# Mutating a nanobody against a Collinsella SCP-2 protein

The target is an SCP-2 sterol transfer family protein from Collinsella, or possibly one domain of it: MRELFDARAVLFQSEDEGESLCIECAATREGGLAVLQESDGPLTLWCFEESPHRIETEVAPEDMGALLVHFRADNAGMLPAMLRMRFTGHESGQRIRRMLRGLQVPYRVYENAPVR

The starting binder is a nanobody: QVQLVESGGGLVQPRGSLRLSCAASGFTFILSSMSWYRQAPGKEREMVSTISKGDGSTNYSDSVKGRFTISRDNAKNTVYLHMNSLKPEDTAVYYCNAEYGWLEPWGQGTQVTVSS

Predicted structure:
């Protein structure tokens, strides 16, 4: 499938005192949404007992309807740029989840250790 | 050290009830939104219920509305999930999660099994 829009966007990125944090979102190849948070450093290790650490929030393609209506978007590929305009800062992933809950959009969370 | 420790899981008959508890330590509990997620065998971790920091507003997945109640006791740094009218499809490992800035600690999980 050919993407017609920017399918990914960085919502927040920082490096400070040996801690890195990157939050980005992307349309999936199946037409859903992924929000990826990766961090590495002493605070990450303190919180998760492993570092680097990655958290992924996913909305399946079949669950995207209300989200697309909310943004007046024709497809998932339009969402990363729209999300970047509204969700910035180190809490962007959590703020997106709060929006999904408010819209009654089901989502799932994957917790991956990047130590592979 | 951040810790979330779930308890109260077990084996229960259909239409029975359970109360799950999640004790939190190592962070400022009142500044966190608390959630319960569950993961059934072979499935992804899905949101069950959330209780917000501040005003304590609650959110529930459609699959548990009217049957489950989330609550928090800020004096005890504890969040609860009261589960009524349990069904076999509620069988899962239940995880406590905190949203504390970009930090999202998770508990180890407690098993809930609903069977005849």
């Amino acid at each position: 499938m050919r993407e017609l829009f920017d399918a990914r966007a960085v919502l927040f990125q920082s490096e400070d005192e040996g801690e890195s944090l990157c939050i980005e979102c992307a349309a999936t190849r199946e037409g859903g949404l992924a929000v990826l948070q990766e961090s590495d450093g002493p605070l990450t290790l303190w919180c998760f007992e492993e570092s680097p650490h990655r958290i992924e929030t996913e909305v399946a393609p079949e669950d995207m309807g209300a989200l697309l209506v909310h943004f007046r978007a024709d497809n998932a590929g339009m969402l990363p740029a729209m999300l970047r305009m509204r969700f910035t800062g180190h809490e962007s992933g959590q703020r997106i989840r709060r929006m999904l809950r408010g819209l009654q959009v089901p989502y799932r969370v994957y917790e991956n250790a990047p130590v592979r | 050290q951040v810790q979330l420790v779930e308890s109260g899981g077990g084996l229960v008959q259909p239409r029975g009830s359970l109360r799950l508890s999640c004790a939190a330590s190592g962070f400022t509990f009142i500044l966190s939104s608390m959630s319960w997620y569950r993961q059934a065998p072979g499935k992804e971790r899905e949101m069950v219920s959330t209780i917000s920091k501040g005003d304590g507003s609650t959110n529930y997945s459609d699959s548990v509305k009217g049957r489950f109640t989330i609550s928090r006791d800020n004096a005890k740094n504890t969040v609860y999930l009261h589960m009524n009218s349990l069904k076999p499809e509620d069988t899962a490992v239940y995880y406590c999660n905190a949203e504390y800035g970009w930090l999202e600690p998770w508990g180890q999980g407690t098993q809930v099994t609903v069977s005849s």

All structures and changes in binding described here come from computer prediction, with nothing measured at the bench. Residues are numbered sequentially along each chain, without an antibody numbering scheme.

The target site includes a hydrophobic helical stretch (Leu43, Trp46, Cys47, Phe48), a helix bearing Gln94 and the positively charged Arg97, Arg98 and Arg101, and strands carrying Leu21, Ile55, Tyr107 and Val109. The starting nanobody meets it mainly with its third binding loop, CDR3, and its framework, while CDR2 touches target Arg101.

## Ser33→Asp/Leu103→Val/Glu104→Trp

What happens when CDR1 gains an acid while CDR3 shortens a leucine and trades an acid for tryptophan? The variant is a far better predicted binder and becomes the parent, the design on which further mutations are made.

Ser33 has no steady contact, whereas Asp33 forms salt bridges with target Arg98 and Arg101. Val103 keeps target Cys47 but lets go of Leu43 and Trp46. Trp104 gives up the glutamate's bonds to target Gln94 and Arg97 and lies against Phe48, Ile55, Arg97 and Val109. Charge pairing and hydrophobic burial may both help, but the pose also shifts, and no single mutation can take the credit.

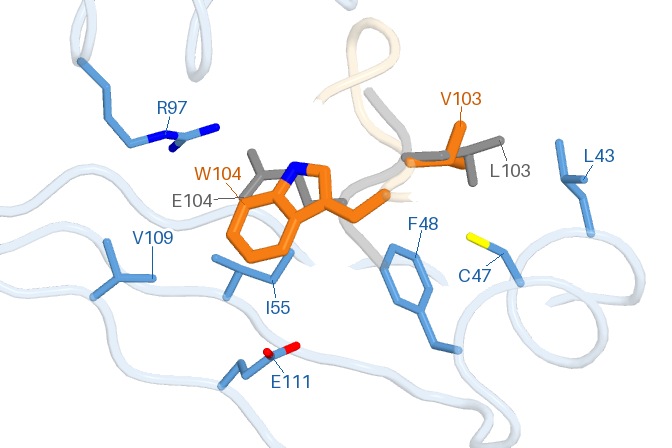
Glu104→Trp and Leu103→Val near target Cys47, Phe48, Ile55 and Arg97, with old side chains gray, new ones orange and target residues blue. Throughout, dashed lines are the polar contacts of just the one model drawn; the discussion ignores those that don't recur across predictions.

## Asp33→Arg/Ser52→Met/Glu99→Phe

Can arginine, methionine and phenylalanine replace two acids and a serine? Predicted binding is greatly impaired, and no reliable pose emerges.

In the parent, Asp33 and Glu99 pair with the target's three arginines, and Ser52 hydrogen-bonds to target Arg101. Removing these partners and adding a positive charge probably makes a poor match for that helix.

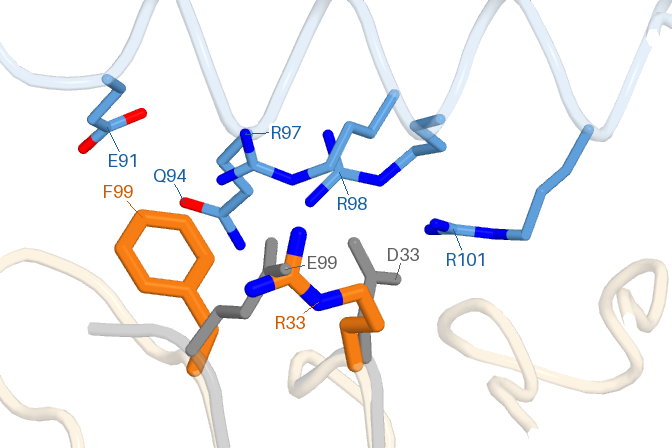
Asp33→Arg and Glu99→Phe laid onto the parent's pose, beside target Arg97, Arg98 and Arg101.

## Asp33→Asn/Ser52→Thr/Ser57→Leu

How about a neutral amide at 33 and larger replacements for two CDR2 serines? This is a much poorer predicted binder, with no dependable placement.

All three parent residues contact target Arg101. Asparagine resembles aspartate in shape but cannot form its salt bridges, a plausible cause, though crowding in CDR2 could also contribute.

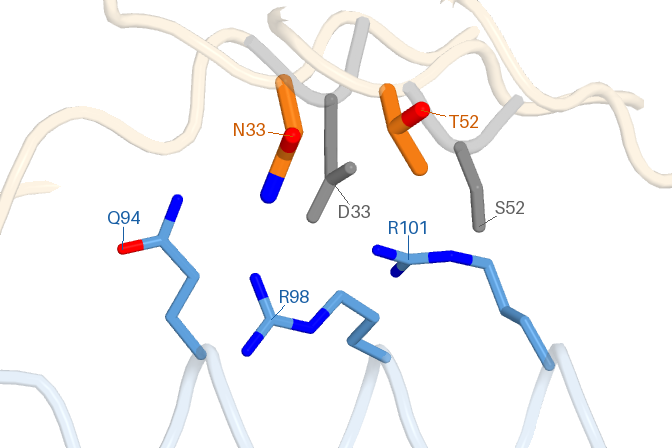
Asp33→Asn and Ser52→Thr with target Gln94, Arg98 and Arg101.

## Asp33→Ser/Val103→Ala/Trp104→Glu

What if 33 and 104 return to their starting residues while 103 shrinks to alanine? The modelled interface deteriorates sharply, leaving the pose uncertain.

The variant removes the acid facing target Arg98 and Arg101 and the ring against Phe48, and it offers Cys47 less side chain. These losses cannot be weighed separately.

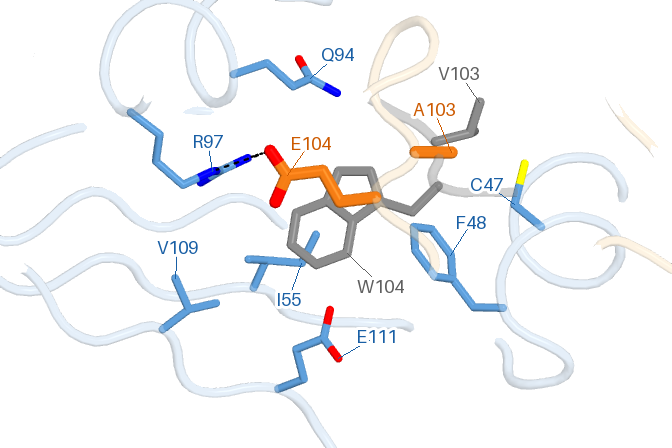
Trp104→Glu and Val103→Ala among target Cys47, Phe48, Ile55 and Arg97.

## Val103→Met

How does a longer side chain fare at CDR3 position 103? It is predicted to improve binding, and Met103 is carried forward.

Valine reaches only target Cys47, while the flexible methionine also reaches Trp46, likely covering more of this hydrophobic stretch. The pose shifts too, restoring contacts from framework Tyr37 to target Tyr107 and from framework Glu44 to target Arg108.

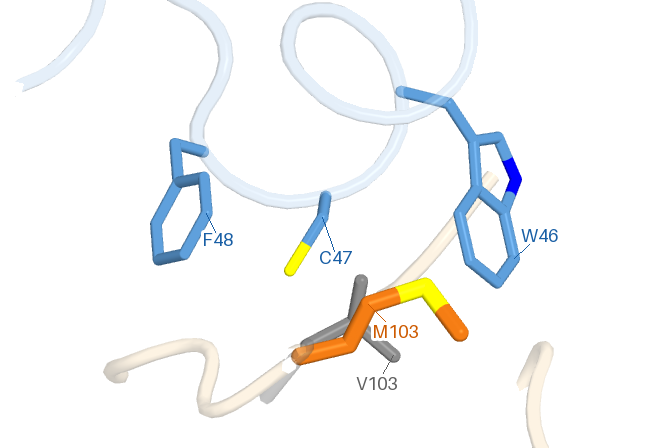
Val103→Met beside target Trp46, Cys47 and Phe48.

## Phe27→Arg/Glu99→Asp/Gly101→Ser

What follows from an arginine in CDR1, with a shorter acid and a serine in CDR3? The result is a far poorer predicted binder.

Arg27 loses phenylalanine's light touch on target Trp46. Asp99 still pairs with target Arg97 but no longer with Arg101, and Ser101 exchanges glycine's backbone hydrogen bond to target Gln94 for a bond to His90. A looser hold on the charged helix may be responsible.

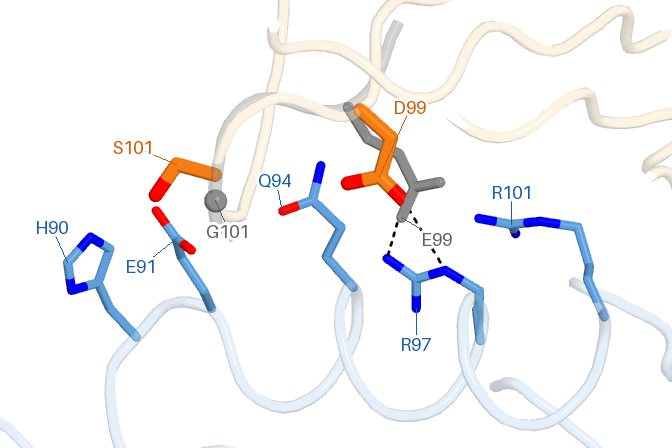
Glu99→Asp and Gly101→Ser near target His90, Gln94, Arg97 and Arg101.

## Trp102→Tyr

Can one aromatic residue stand in for another at CDR3 position 102? Tyrosine is predicted to impair binding severely.

Trp102 nestles among target Leu21, Gln37, Ser39, Leu43, Phe48 and His90. Tyrosine adds a hydrogen bond to target Glu19 but loses Leu43, Phe48 and the backbone bond to His90, and framework Tyr37 loses its contacts as well. The larger double ring appears to fill this pocket more fully.

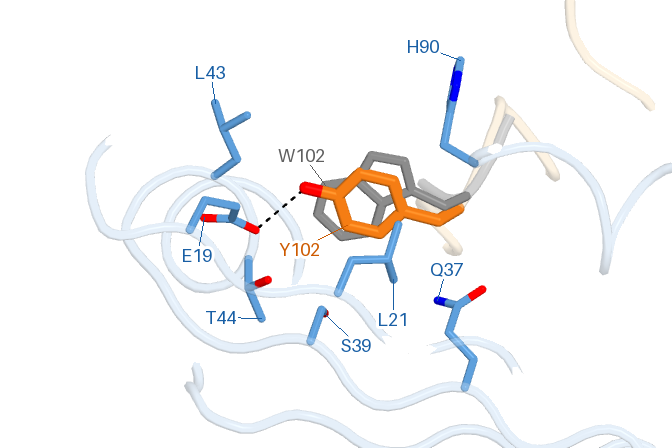
Trp102→Tyr with target Glu19, Leu21, Gln37, Leu43 and His90.

## Ile30→Ser

Does a small polar residue at CDR1 position 30 make a difference? Predicted binding is essentially unchanged, and the parent stays. Neither residue makes a lasting contact with the target, which probably explains the indifference.

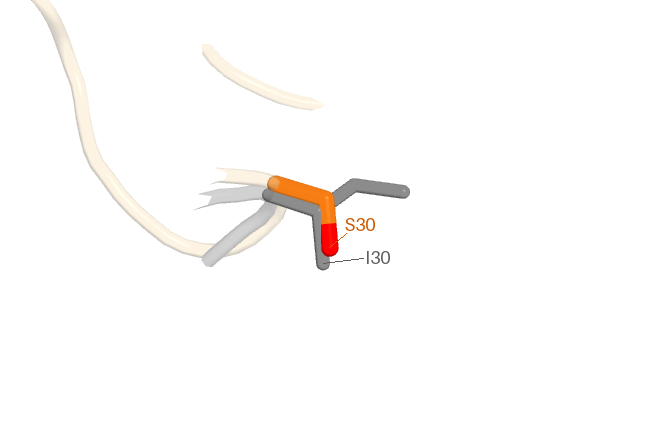
Ile30→Ser, with no target residue near enough to draw.

## Asn59→Tyr/Tyr100→Pro/Gly101→Ile

What comes of a tyrosine in CDR2 together with proline and isoleucine in CDR3? The modelled interface deteriorates greatly, and the nanobody cannot be placed with confidence.

In the parent, Asn59 rests on target Arg101, Tyr100 grazes target Gln94, and the Gly101 backbone bonds to that glutamine. Proline and isoleucine restrict backbone shape and might distort the loop just before binder Trp102, although Tyr59 could share the blame.

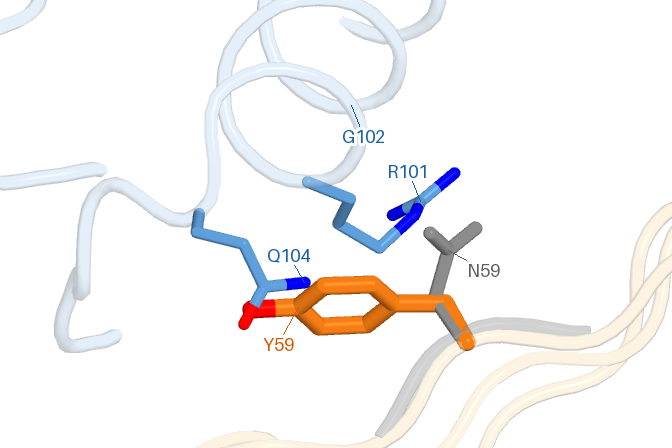
Asn59→Tyr laid onto the parent's pose, near target Arg101, Gly102 and Gln104.

## Glu99→Leu

Will a nonpolar residue of similar size serve at 99? The variant is a much poorer predicted binder and has no trustworthy pose.

Glu99 lies against target Gln94 and bridges to Arg97 and Arg101. Leucine's side chain offers neither charge nor hydrogen bonds, so it presumably leaves these polar groups short of partners.

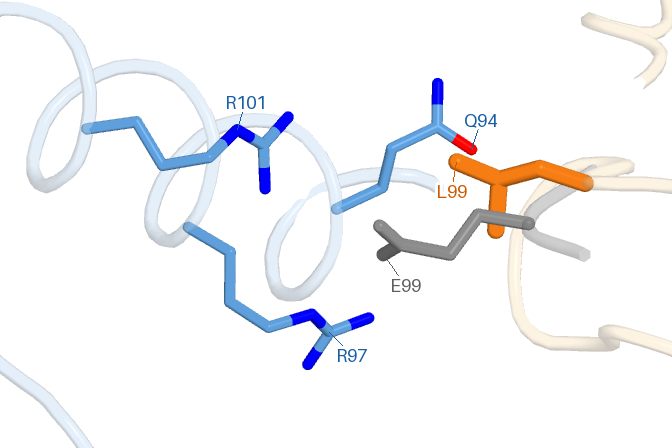
Glu99→Leu facing target Gln94, Arg97 and Arg101.

## Gly26→Leu

What does leucine do in place of a CDR1 glycine? The modelled interface improves, and this variant becomes the parent.

Gly26 only brushes target Trp46, and Leu26 has no steady contact at all. Elsewhere, binder Phe27 settles against target Trp46 and binder Asp62 gains a hydrogen bond to target Gln104. The benefit may be indirect, since leucine's own contacts do not explain it.

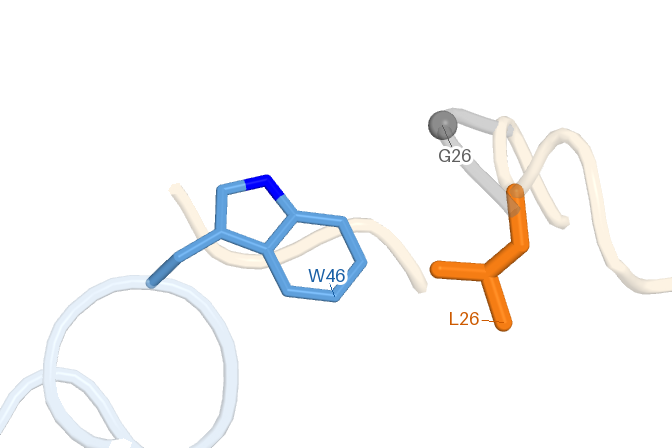
Gly26→Leu near target Trp46.

## Asn59→Ala

What if CDR2 position 59 is trimmed to a methyl group? Predicted binding holds about level, and the parent keeps Asn59.

Alanine still rests on target Arg101, suggesting that the amide is dispensable. Binder Phe27 and Tyr60 lose their contacts with target Trp46 and Gln104 at no evident cost.

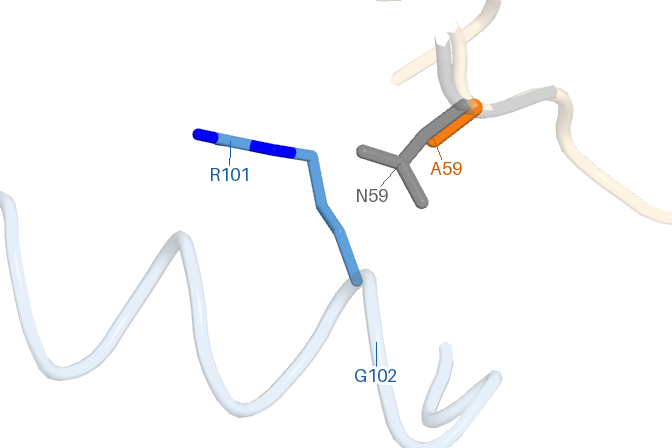
Asn59→Ala beside target Arg101 and Gly102.

## Asp33→Glu

Does the length of the acid at 33 matter? The variant is a comparable predicted binder, and Asp33 stays.

Glutamate preserves the hydrogen bond to target Gln94 and the salt bridges to Arg98 and Arg101, though binder Glu99 loses its own bridge to the latter. Charge seems to count for more than length here.

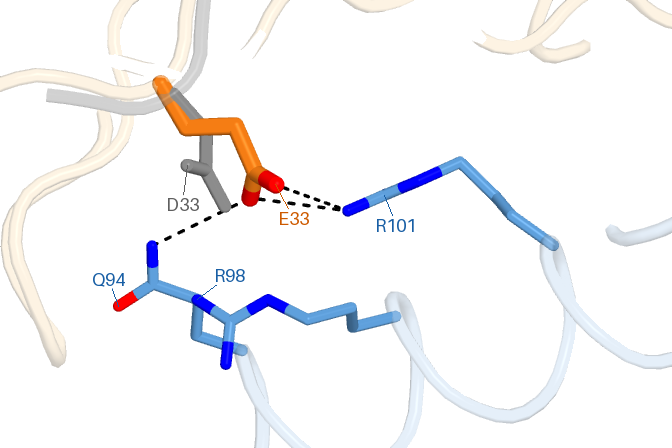
Asp33→Glu with target Gln94, Arg98 and Arg101.

## Leu26→Phe/Asn59→Asp/Glu99→Ser

What happens when 26 turns aromatic, 59 gains an acid and 99 loses one? The modelled interface fares about the same, so the parent is retained.

Ser99 replaces the glutamate's salt bridges with hydrogen bonds to target Gln94 and Arg97, while Asp59 picks up a salt bridge to target Arg101. Phe26 just skims target Trp46. The new acid may compensate for the lost one, but serine is not tested alone.

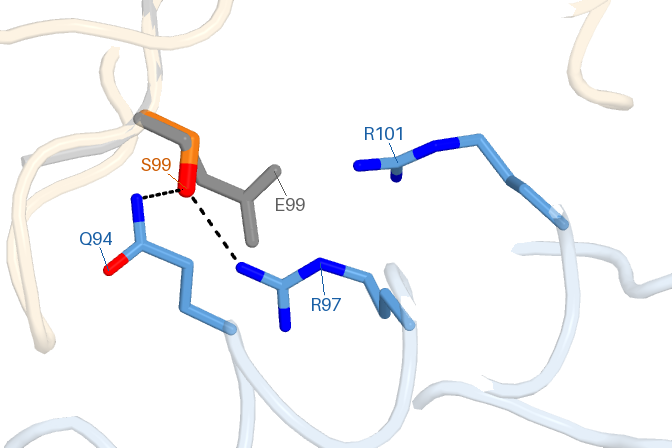
Glu99→Ser next to target Gln94, Arg97 and Arg101.

## Trp102→Val

How does a small, branched hydrophobic residue do at 102? It is predicted to impair binding greatly, and no clear pose is found.

Valine is probably too short to span the pocket that tryptophan fills between target Leu21, Leu43, Phe48 and His90. As with tyrosine, size and shape appear to matter.

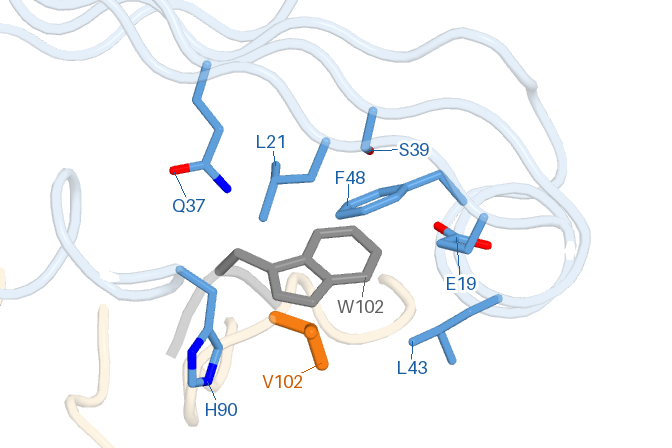
Trp102→Val among target Leu21, Leu43, Phe48 and His90.

## Leu26→Ile/Asn59→His/Trp104→Thr

What is the effect of isoleucine at 26, histidine at 59 and threonine at 104? Predicted binding scarcely moves, and the parent remains.

Ile26, like leucine, has no steady contact, and His59 stays on target Arg101. Thr104 only grazes target Cys47, Phe48, Ile55 and Arg97, while binder Gln1 gains a hydrogen bond to target Glu49. Tryptophan's broad packing at 104 thus seems dispensable, at least in this combination.

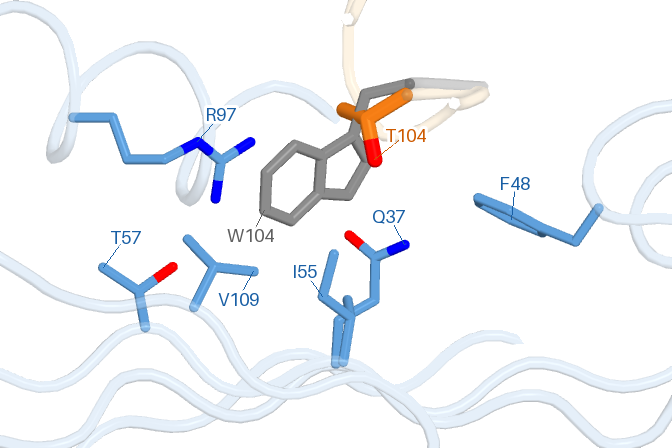
Trp104→Thr near target Phe48, Ile55, Arg97 and Val109.

## Glu99→Gln

What if position 99 keeps its shape but loses its charge? The variant is a poorer predicted binder and is set aside.

Gln99 keeps the contacts with target Gln94, but a hydrogen bond to Arg97 replaces the salt bridges, and outlying contacts with target Trp46 and Gln104 disappear. The setback is smaller than with leucine, suggesting that hydrogen bonding partly substitutes for charge.

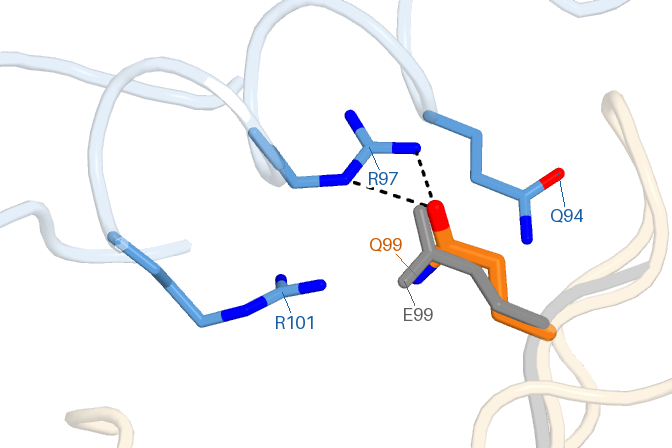
Glu99→Gln with target Gln94, Arg97 and Arg101.

## The final design and what the target wants

The best design carries Gly26→Leu/Ser33→Asp/Leu103→Met/Glu104→Trp and is a far better predicted binder than the start, with a confidently modelled interface.

Its sequence is: QVQLVESGGGLVQPRGSLRLSCAASLFTFILSDMSWYRQAPGKEREMVSTISKGDGSTNYSDSVKGRFTISRDNAKNTVYLHMNSLKPEDTAVYYCNAEYGWMWPWGQGTQVTVSS

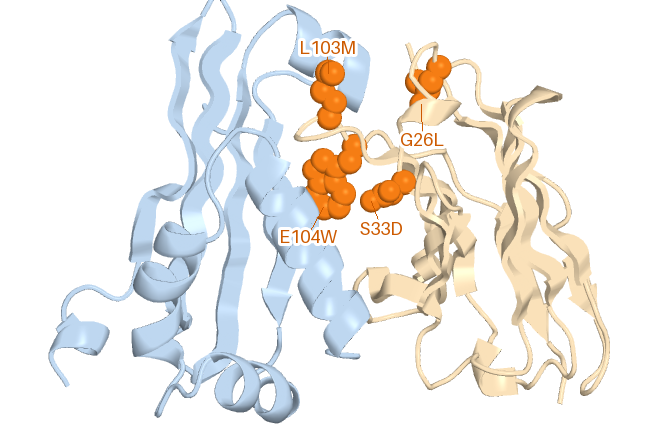
The final complex, with the target pale blue, the binder pale orange and side chains that differ from the start as orange spheres.

The predictions favor acids facing target Arg97, Arg98 and Arg101: aspartate or glutamate at binder position 33, and glutamate at 99. Serine at 99 is tolerated in a variant that also has an acid at 59.

On the hydrophobic side, they favor tryptophan at binder position 102 and methionine over valine at 103, against target Cys47. Leucine is preferred to glycine at binder position 26, apparently indirectly, while 30, 59 and, in one combination, 104 accept other residues. Framework Tyr37, Glu44, Arg45 and Met47 hold the target strand from Tyr107 to Glu111, though their importance is untested.

The predictions disfavor smaller residues at binder position 102 and neutralizing 99 on its own. Less certainly, because these mutations come only in combinations, they also argue against removing the acid at 33 or replacing the binder's Gly101.